Nanobody designs against endoribonuclease YoeB

The target is endoribonuclease YoeB from Cyanophyceae: MGDEGDIQRQREAVFQPEFIEDLEYWVSKDRKMALRILKIVKEILRDPFEGIGKPEPLKYEYSGCWSRRINQEHRLVYLVSEDRIDFLKARYHYE

The starting nanobody, numbered sequentially rather than by an antibody scheme: QVQLQESGGGLVQAGGSLRLSCAVSGISLSSLVTYWYRQAPGKQRELVAIIISEDTKLYADSAKGRFTISRDNTKNTVYLQMDNLKPEDTAVYYCNALSEDGDYWGQGTQVTVSS

Co-folded model of the target and the binder:
């Protein structure tokens, strides 16, 4: 656990198609939300396991993924690997 | 007013490189999130890269390892370095910038990669 958390270099960031669709939704609906999502992305790249938005590991079909709260209704979902972070979703939360 | 103008596109052979530039006027880059998008004829627009700050860059999986987004705040310009180009990279490339006040787009620059 701690060995992977000791890497000081930032992981590479990759955004997946659904994340892009969600971000474009927020650009059109609520520009401030879009900017907040990107701030959370920056924080995740600095530390994927601690920080704003109550980082939580996900289970079941999202095993290996983590979430951050964007607000009460919406979550940012991401997958952490040794050398990269994949950003999957930024709208709604797991149901 | 805020304007974005892309340049640097053109015709290049597969395996080659191009550097795209996006000159921004009317607003400082330091207050913006900047994107490169591309759109091939008959296809949906595809996000290629985002730069939030000089240290924070995001890439689509198709661009990882081949494309590099960067910016020069003193020239108020964002760049996309594209290496090892492939025919499937052929598209119009658009610069886009986002602030609390607006979503700004350039007119696009054509990149054509021949085999």
């Amino acid at each position: 656990m701690g060995d992977e958390g000791d890497i000081q270099r930032q992981r590479e960031a990759v955004f997946q198609p659904e994340f892009i669709e969600d971000l474009e939704y927020w650009v059109s609906k609520d520009r401030k939300m879009a900017l907040r999502i990107l701030k959370i992305v920056k924080e995740i790249l600095r530390d994927p396991f601690e920080g704003i938005g109550k980082p939580e590991p996900l289970k079941y079909e999202y095993s290996g993924c983590w979430s951050r709260r964007i607000n009460q209704e919406h979550r940012l979902v991401y997958l952490v690997s040794e050398d990269r972070i994949d950003f999957l979703k930024a709208r709604y939360h797991y149901e | 007013q805020v304007q974005l103008q892309e340049s640097g596109g053109g015709l290049v052979q597969a395996g080659g490189s191009l550097r795209l530039s996006c000159a921004v006027s009317g607003i400082s880059l330091s207050s913006l999130v900047t994107y490169w998008y591309r759109q091939a004829p008959g296809k949906q627009r595809e996000l290629v890269a985002i730069i939030i700050s000089e240290d924070t860059k995001l890439y689509a999986d198709s661009a990882k390892g081949r494309f590099t987004i960067s910016r020069d705040n003193t020239k108020n310009t964002v760049y996309l370095q594209m290496d090892n180009l492939k025919p499937e990279d052929t598209a119009v490339y658009y610069c886009n910038a986002l602030s609390e006040d607006g979503d700004y787009w350039g007119q696009g620059t054509q990149v054509t990669v021949s085999s």

Nothing here is measured: the structures are predicted, and the effect of each change is inferred from how a model rates the predicted interface.

1. S53D + D103F scores above the starting nanobody. In CDR2, S53 only grazes target K42, whereas D53 forms a salt bridge with it. In CDR3, F103 lies against target V27 as D103 did, but offers that hydrophobic helix residue a ring instead of a charge. Binder I52 also gains contact with target K42, and binder L58 with target F87. Both changes make chemical sense, though their shares of the gain cannot be separated. The pair becomes the working design.

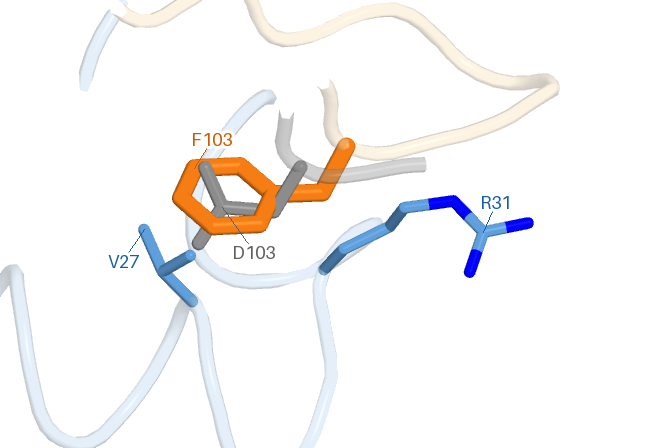
D103F beside target V27 and R31, with the old side chain in gray, the new one in orange and target residues in blue. Throughout, dashed lines are the polar contacts of just the one model drawn; some don't hold up in repeat predictions, and the text doesn't count them.

2. I52Q + L98I scores far below the working design. Before the changes, I52 in CDR2 rests on target L38 and K42, and L98 in CDR3 on target V27, R31 and L35. Glutamine brings a polar amide to a largely hydrophobic contact, and isoleucine branches closer to the backbone than leucine. Either could disturb the fit, but the model finds no reliable pose to show how. Both are dropped.

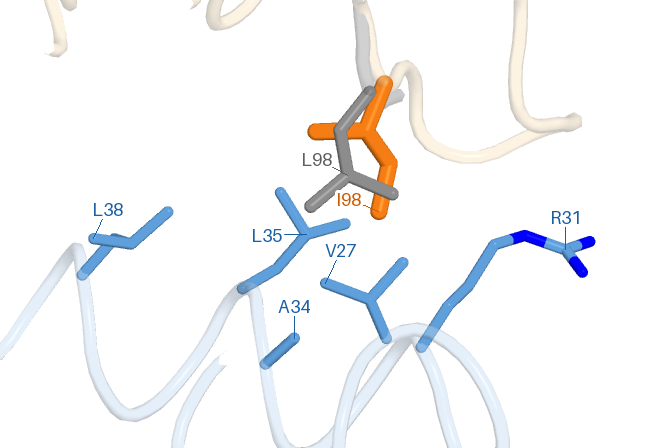
L98I laid onto the earlier design's pose, with target V27, R31, A34, L35 and L38.

3. I50L + L98I lands below the working design. In CDR2, position 50 trades contact with target F15 for L38. I98 keeps target V27 and L35 but loses R31, and framework A60 comes away from target F15. Both changes preserve size and hydrophobicity, so shape is the likely problem, although neither can be blamed individually. Neither is kept.

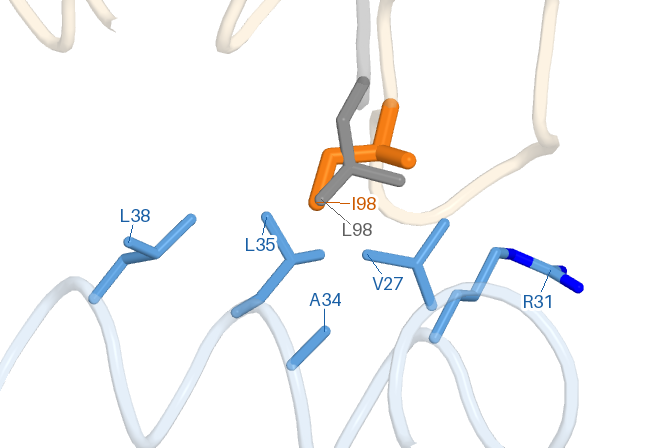
L98I with target V27, R31, A34, L35 and L38.

4. L98W scores above the working design. Tryptophan keeps leucine's contacts with target V27, R31 and L35 and extends to A34 and L38. Its broad indole ring probably helps by covering more of this mostly hydrophobic helical surface. Nearby, binder E100 leaves target L35 and forms a salt bridge with target K32, a more natural partner for an acid. W98 joins the working design.

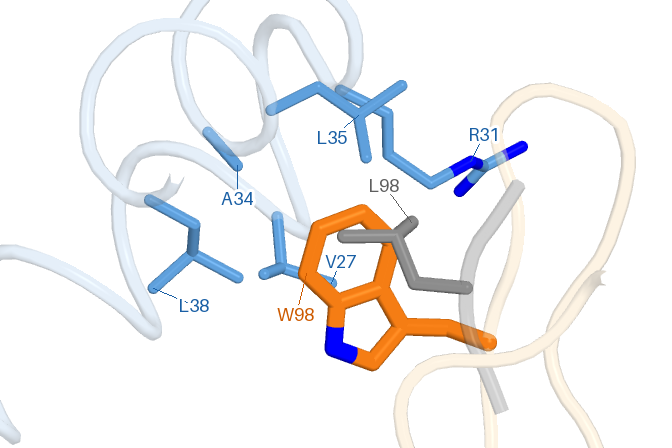
L98W with target V27, R31, A34, L35 and L38.

5. With I52Y, the design scores far below the working design. Isoleucine fits against target L38 and K42, while the tyrosine variant cannot be placed with confidence. The long, rigid ring may be too much for that space. Together with design 2, this suggests that position 52 suits a compact hydrophobic side chain, and I52 stays.

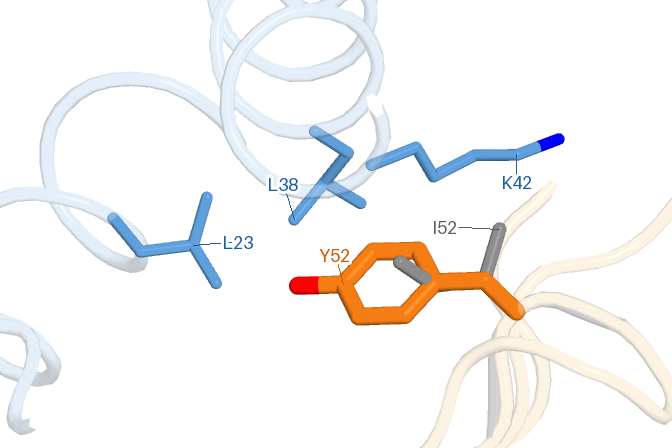
I52Y laid onto the earlier design's pose, with target L23, L38 and K42.

6. W98D falls far below the working design. Of tryptophan's partners on the target helices, aspartate retains only L35. Binder V33 slides from target L38 to L35, binder L58 loses target F87, and binder Y59 loses a backbone hydrogen bond to target F15. A new contact between binder F103 and target R31 does not make up for this. A short, charged side chain appears badly matched to this nonpolar patch, even with target R31 nearby. W98 is retained.

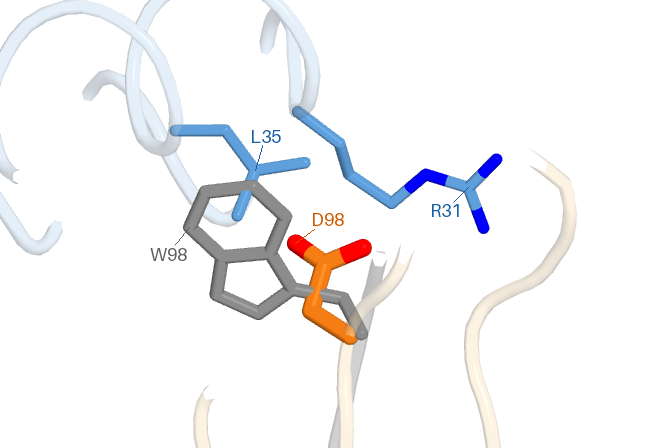
W98D with target R31 and L35, the old binder laid onto the new pose.

7. D53F + S99R scores far below the working design. Phenylalanine cannot supply the salt bridge that D53 makes with target K42. In CDR3, S99 makes a backbone hydrogen bond to target R31, and arginine would put a large positive group near both R31 and K32 of the target. Lost attraction and added repulsion are both plausible, but no dependable pose emerges to tell them apart. The pair is discarded.

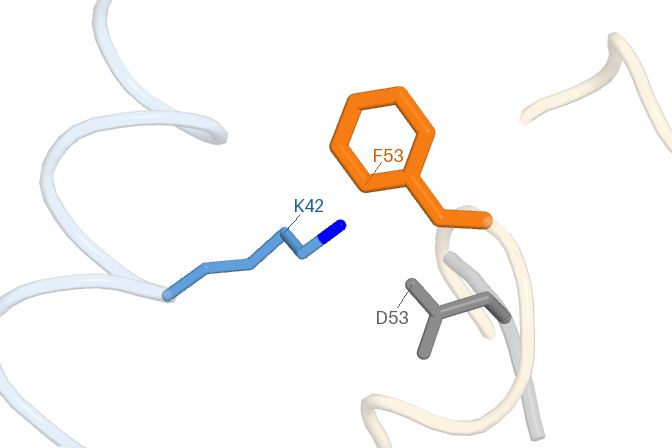
D53F laid onto the earlier design's pose, with target K42.

8. W98Q also scores far below the working design. Glutamine hydrogen bonds to the backbone of target R31 and touches R31 and L35, but gives up V27, A34 and L38. The whole pose shifts: binder L47 and I50 leave target F15 for E24 and L23 respectively, and binder V33 loses target L38. The new hydrogen bond seems a poor exchange for a broad ring that may help hold the nanobody in position. The working design keeps W98.

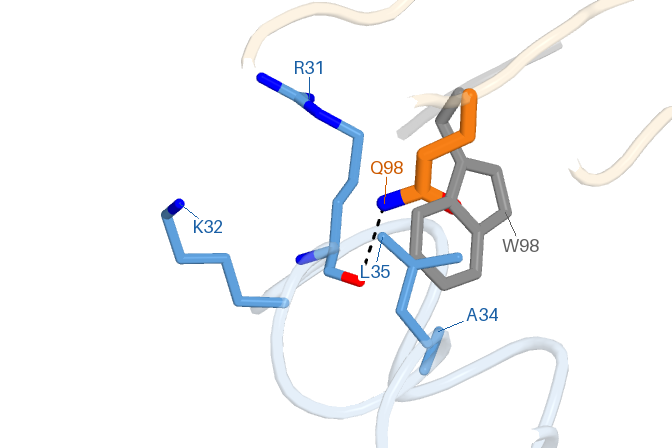
W98Q with target R31, K32, A34 and L35, the old binder laid onto the new pose.

9. L58G comes in below the working design. This CDR2 leucine bridges target strand residues A13, F15 and F87 and helix residue V41. Glycine, with no side chain, only brushes A13 and F15, and binder A60 also loses target F15. The likely cost is an unfilled hydrophobic space where strands and helix meet, so L58 stays.

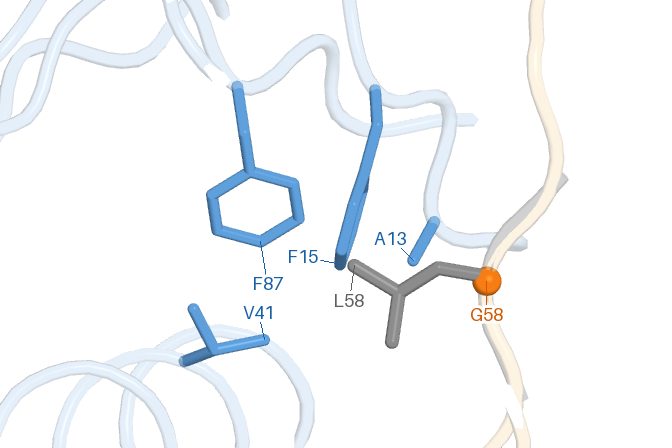
L58G with target A13, F15, V41 and F87.

10. L58V scores below the working design too. Valine touches target A13, V14 and F15 but falls short of V41 and F87. Binder Y59 loses its backbone hydrogen bonds to target A13 and F15, and framework L47 loses F15. Hydrophobicity alone seems insufficient: leucine's length may be needed to fill the site while the neighbouring backbone pairs with the target strand. The change is dropped.

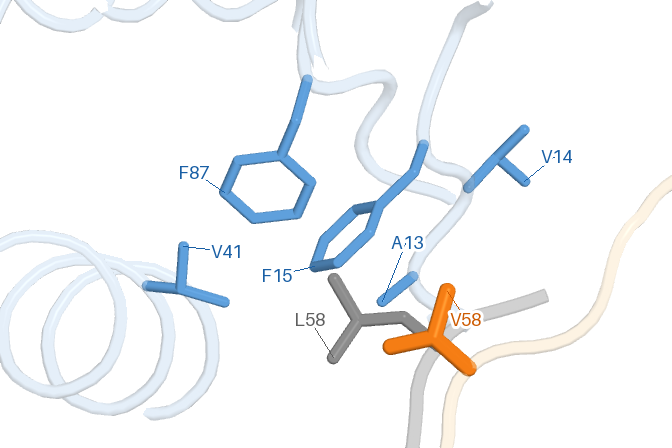
L58V with target A13, V14, F15, V41 and F87.

11. W98Y puts the design far below the working design. Tyrosine still meets target V27, A34 and L35 but loses R31 and L38. Being aromatic is apparently not enough, and the wider fused ring of tryptophan may match this surface better. The lost contacts do not fully explain so large a drop, given that the smaller leucine was workable here. W98 remains.

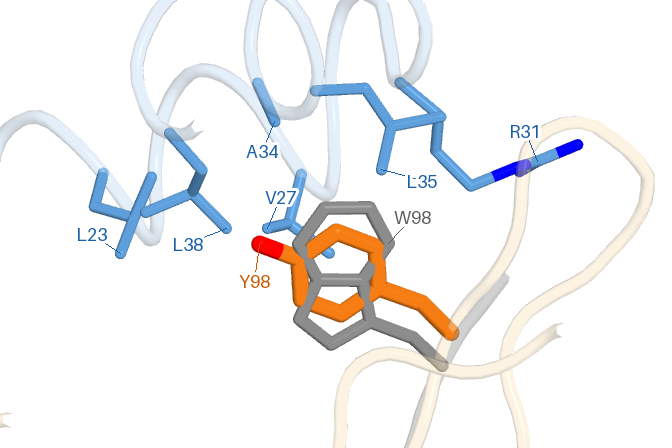
W98Y with target L23, V27, R31, A34, L35 and L38.

12. I50M scores about level with the working design. Methionine contacts target L23 where isoleucine contacts F15. One hydrophobic contact replaces another, which suggests that this position has some room for a flexible side chain of similar size and need not touch F15 itself. With no gain, I50 is kept.

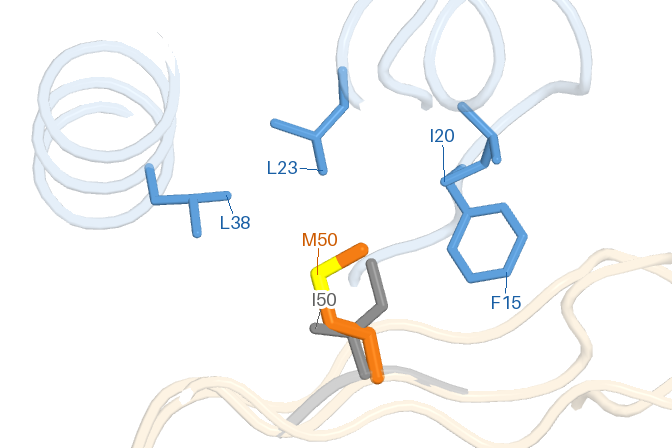
I50M with target F15, I20, L23 and L38.

13. For I50W, the score is far below that of the working design. Isoleucine sits against target F15, but the tryptophan variant yields no trustworthy arrangement of the two chains. Since methionine is tolerated, a reasonable inference is that the space accepts a slender chain but cannot hold a bulky, rigid ring. I50 stays.

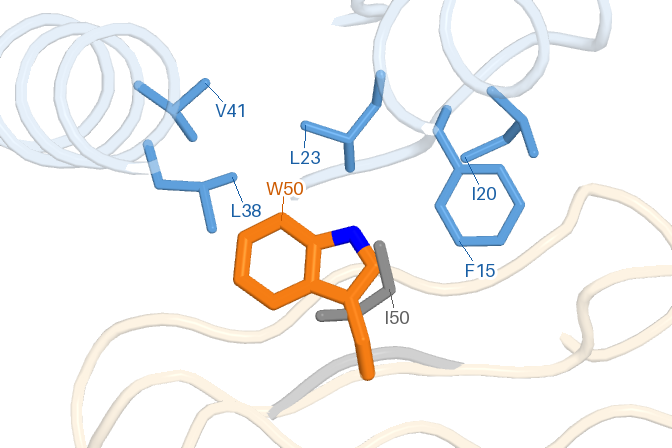
I50W laid onto the earlier design's pose, with target F15, I20, L23, L38 and V41.

14. L58F scores far below the working design. Phenylalanine keeps target A13, F15 and V41 and reaches L45 in place of F87. However, binder Y59 loses its backbone hydrogen bonds to target A13 and F15, and binder A60 loses F15. The ring may wedge this stretch of the nanobody away from the target strand. Leucine, which fares better than both smaller and larger replacements, is retained.

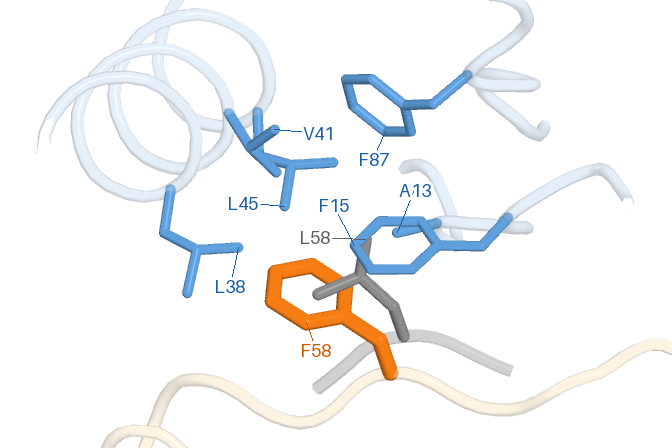
L58F with target A13, F15, L38, V41, L45 and F87.

15. T56R + F103I ends up far below the working design. T56 in CDR2 lies against target K42, so arginine would place like charges close together. Isoleucine at 103 removes the ring that rests on target V27. The predicted pose is too uncertain to show which change matters more, and neither is carried forward.

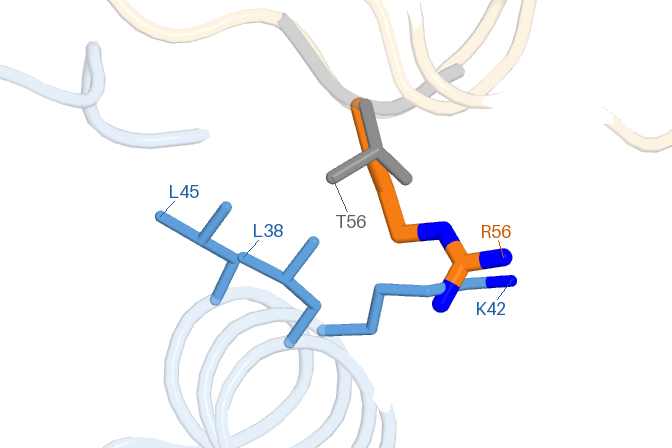
T56R laid onto the earlier design's pose, with target L38, K42 and L45.

16. Y35F scores above the working design. In CDR1, Y35 makes only glancing contact with target V27, whereas F35 settles against target L23. The change removes just the hydroxyl, which probably lets the ring sit against this hydrophobic helix face without burying a polar group. F35 is kept.

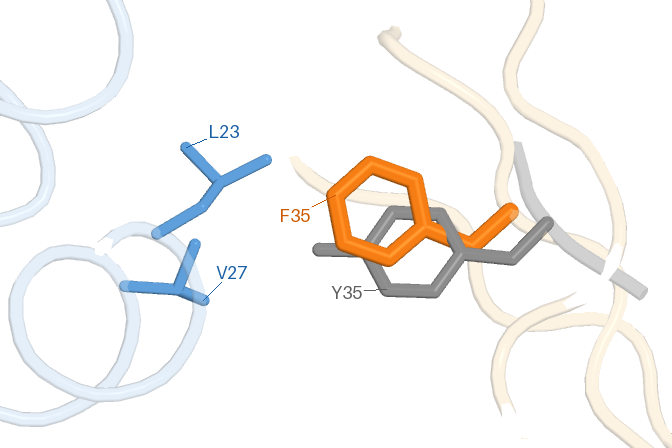
Y35F with target L23 and V27.

The best design overall is design 16, which carries Y35F + S53D + L98W + D103F. It scores far above the starting nanobody, and its interface is predicted with confidence.

Final sequence: QVQLQESGGGLVQAGGSLRLSCAVSGISLSSLVTFWYRQAPGKQRELVAIIIDEDTKLYADSAKGRFTISRDNTKNTVYLQMDNLKPEDTAVYYCNAWSEDGFYWGQGTQVTVSS

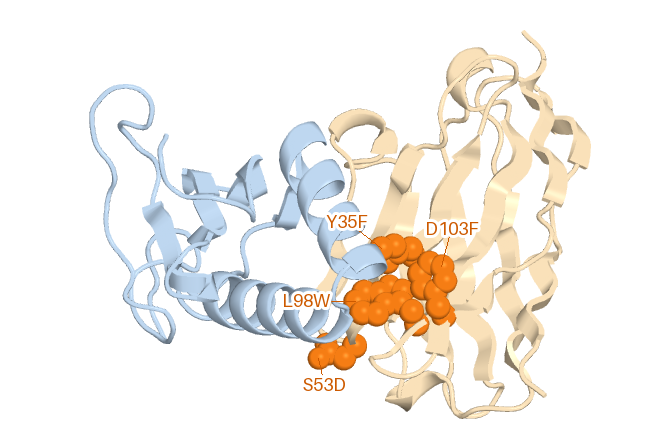
The final complex, with the target in pale blue, the binder in pale orange and the side chains that differ from the start as orange spheres.

The predictions favor a binder that covers the hydrophobic face of YoeB's helices with closely fitted side chains. Binder position 98 does best as tryptophan, spanning target V27, R31, A34, L35 and L38. Phenylalanine at binder 35 suits target L23, and compact hydrophobic residues at binder 33 and 52 meet target L38. F103 lies against target V27 and R31, although its benefit is seen only together with D53.

Along the target strand, the predictions favor leucine at binder 58, reaching target A13, F15, V41 and F87, while binder Y59 pairs its backbone with target A13 and F15. Binder L47, I50 and A60 also gather around target F15, and methionine serves about as well as isoleucine at 50.

Around this core, the favored design pairs opposite charges: binder D53 with target K42, binder D61 with target R84, and binder K64 with target E12. Binder Y37 hydrogen bonds to target E24, and the CDR3 backbone to target R31. These framework and backbone contacts are features of the model whose individual contributions are untested.

The predictions disfavor aspartate, glutamine or tyrosine in place of W98, large rings at binder 50, 52 and 58, and shortening L58. Arginine near target R31, K32 or K42 also looks best avoided, though that evidence comes only from paired changes.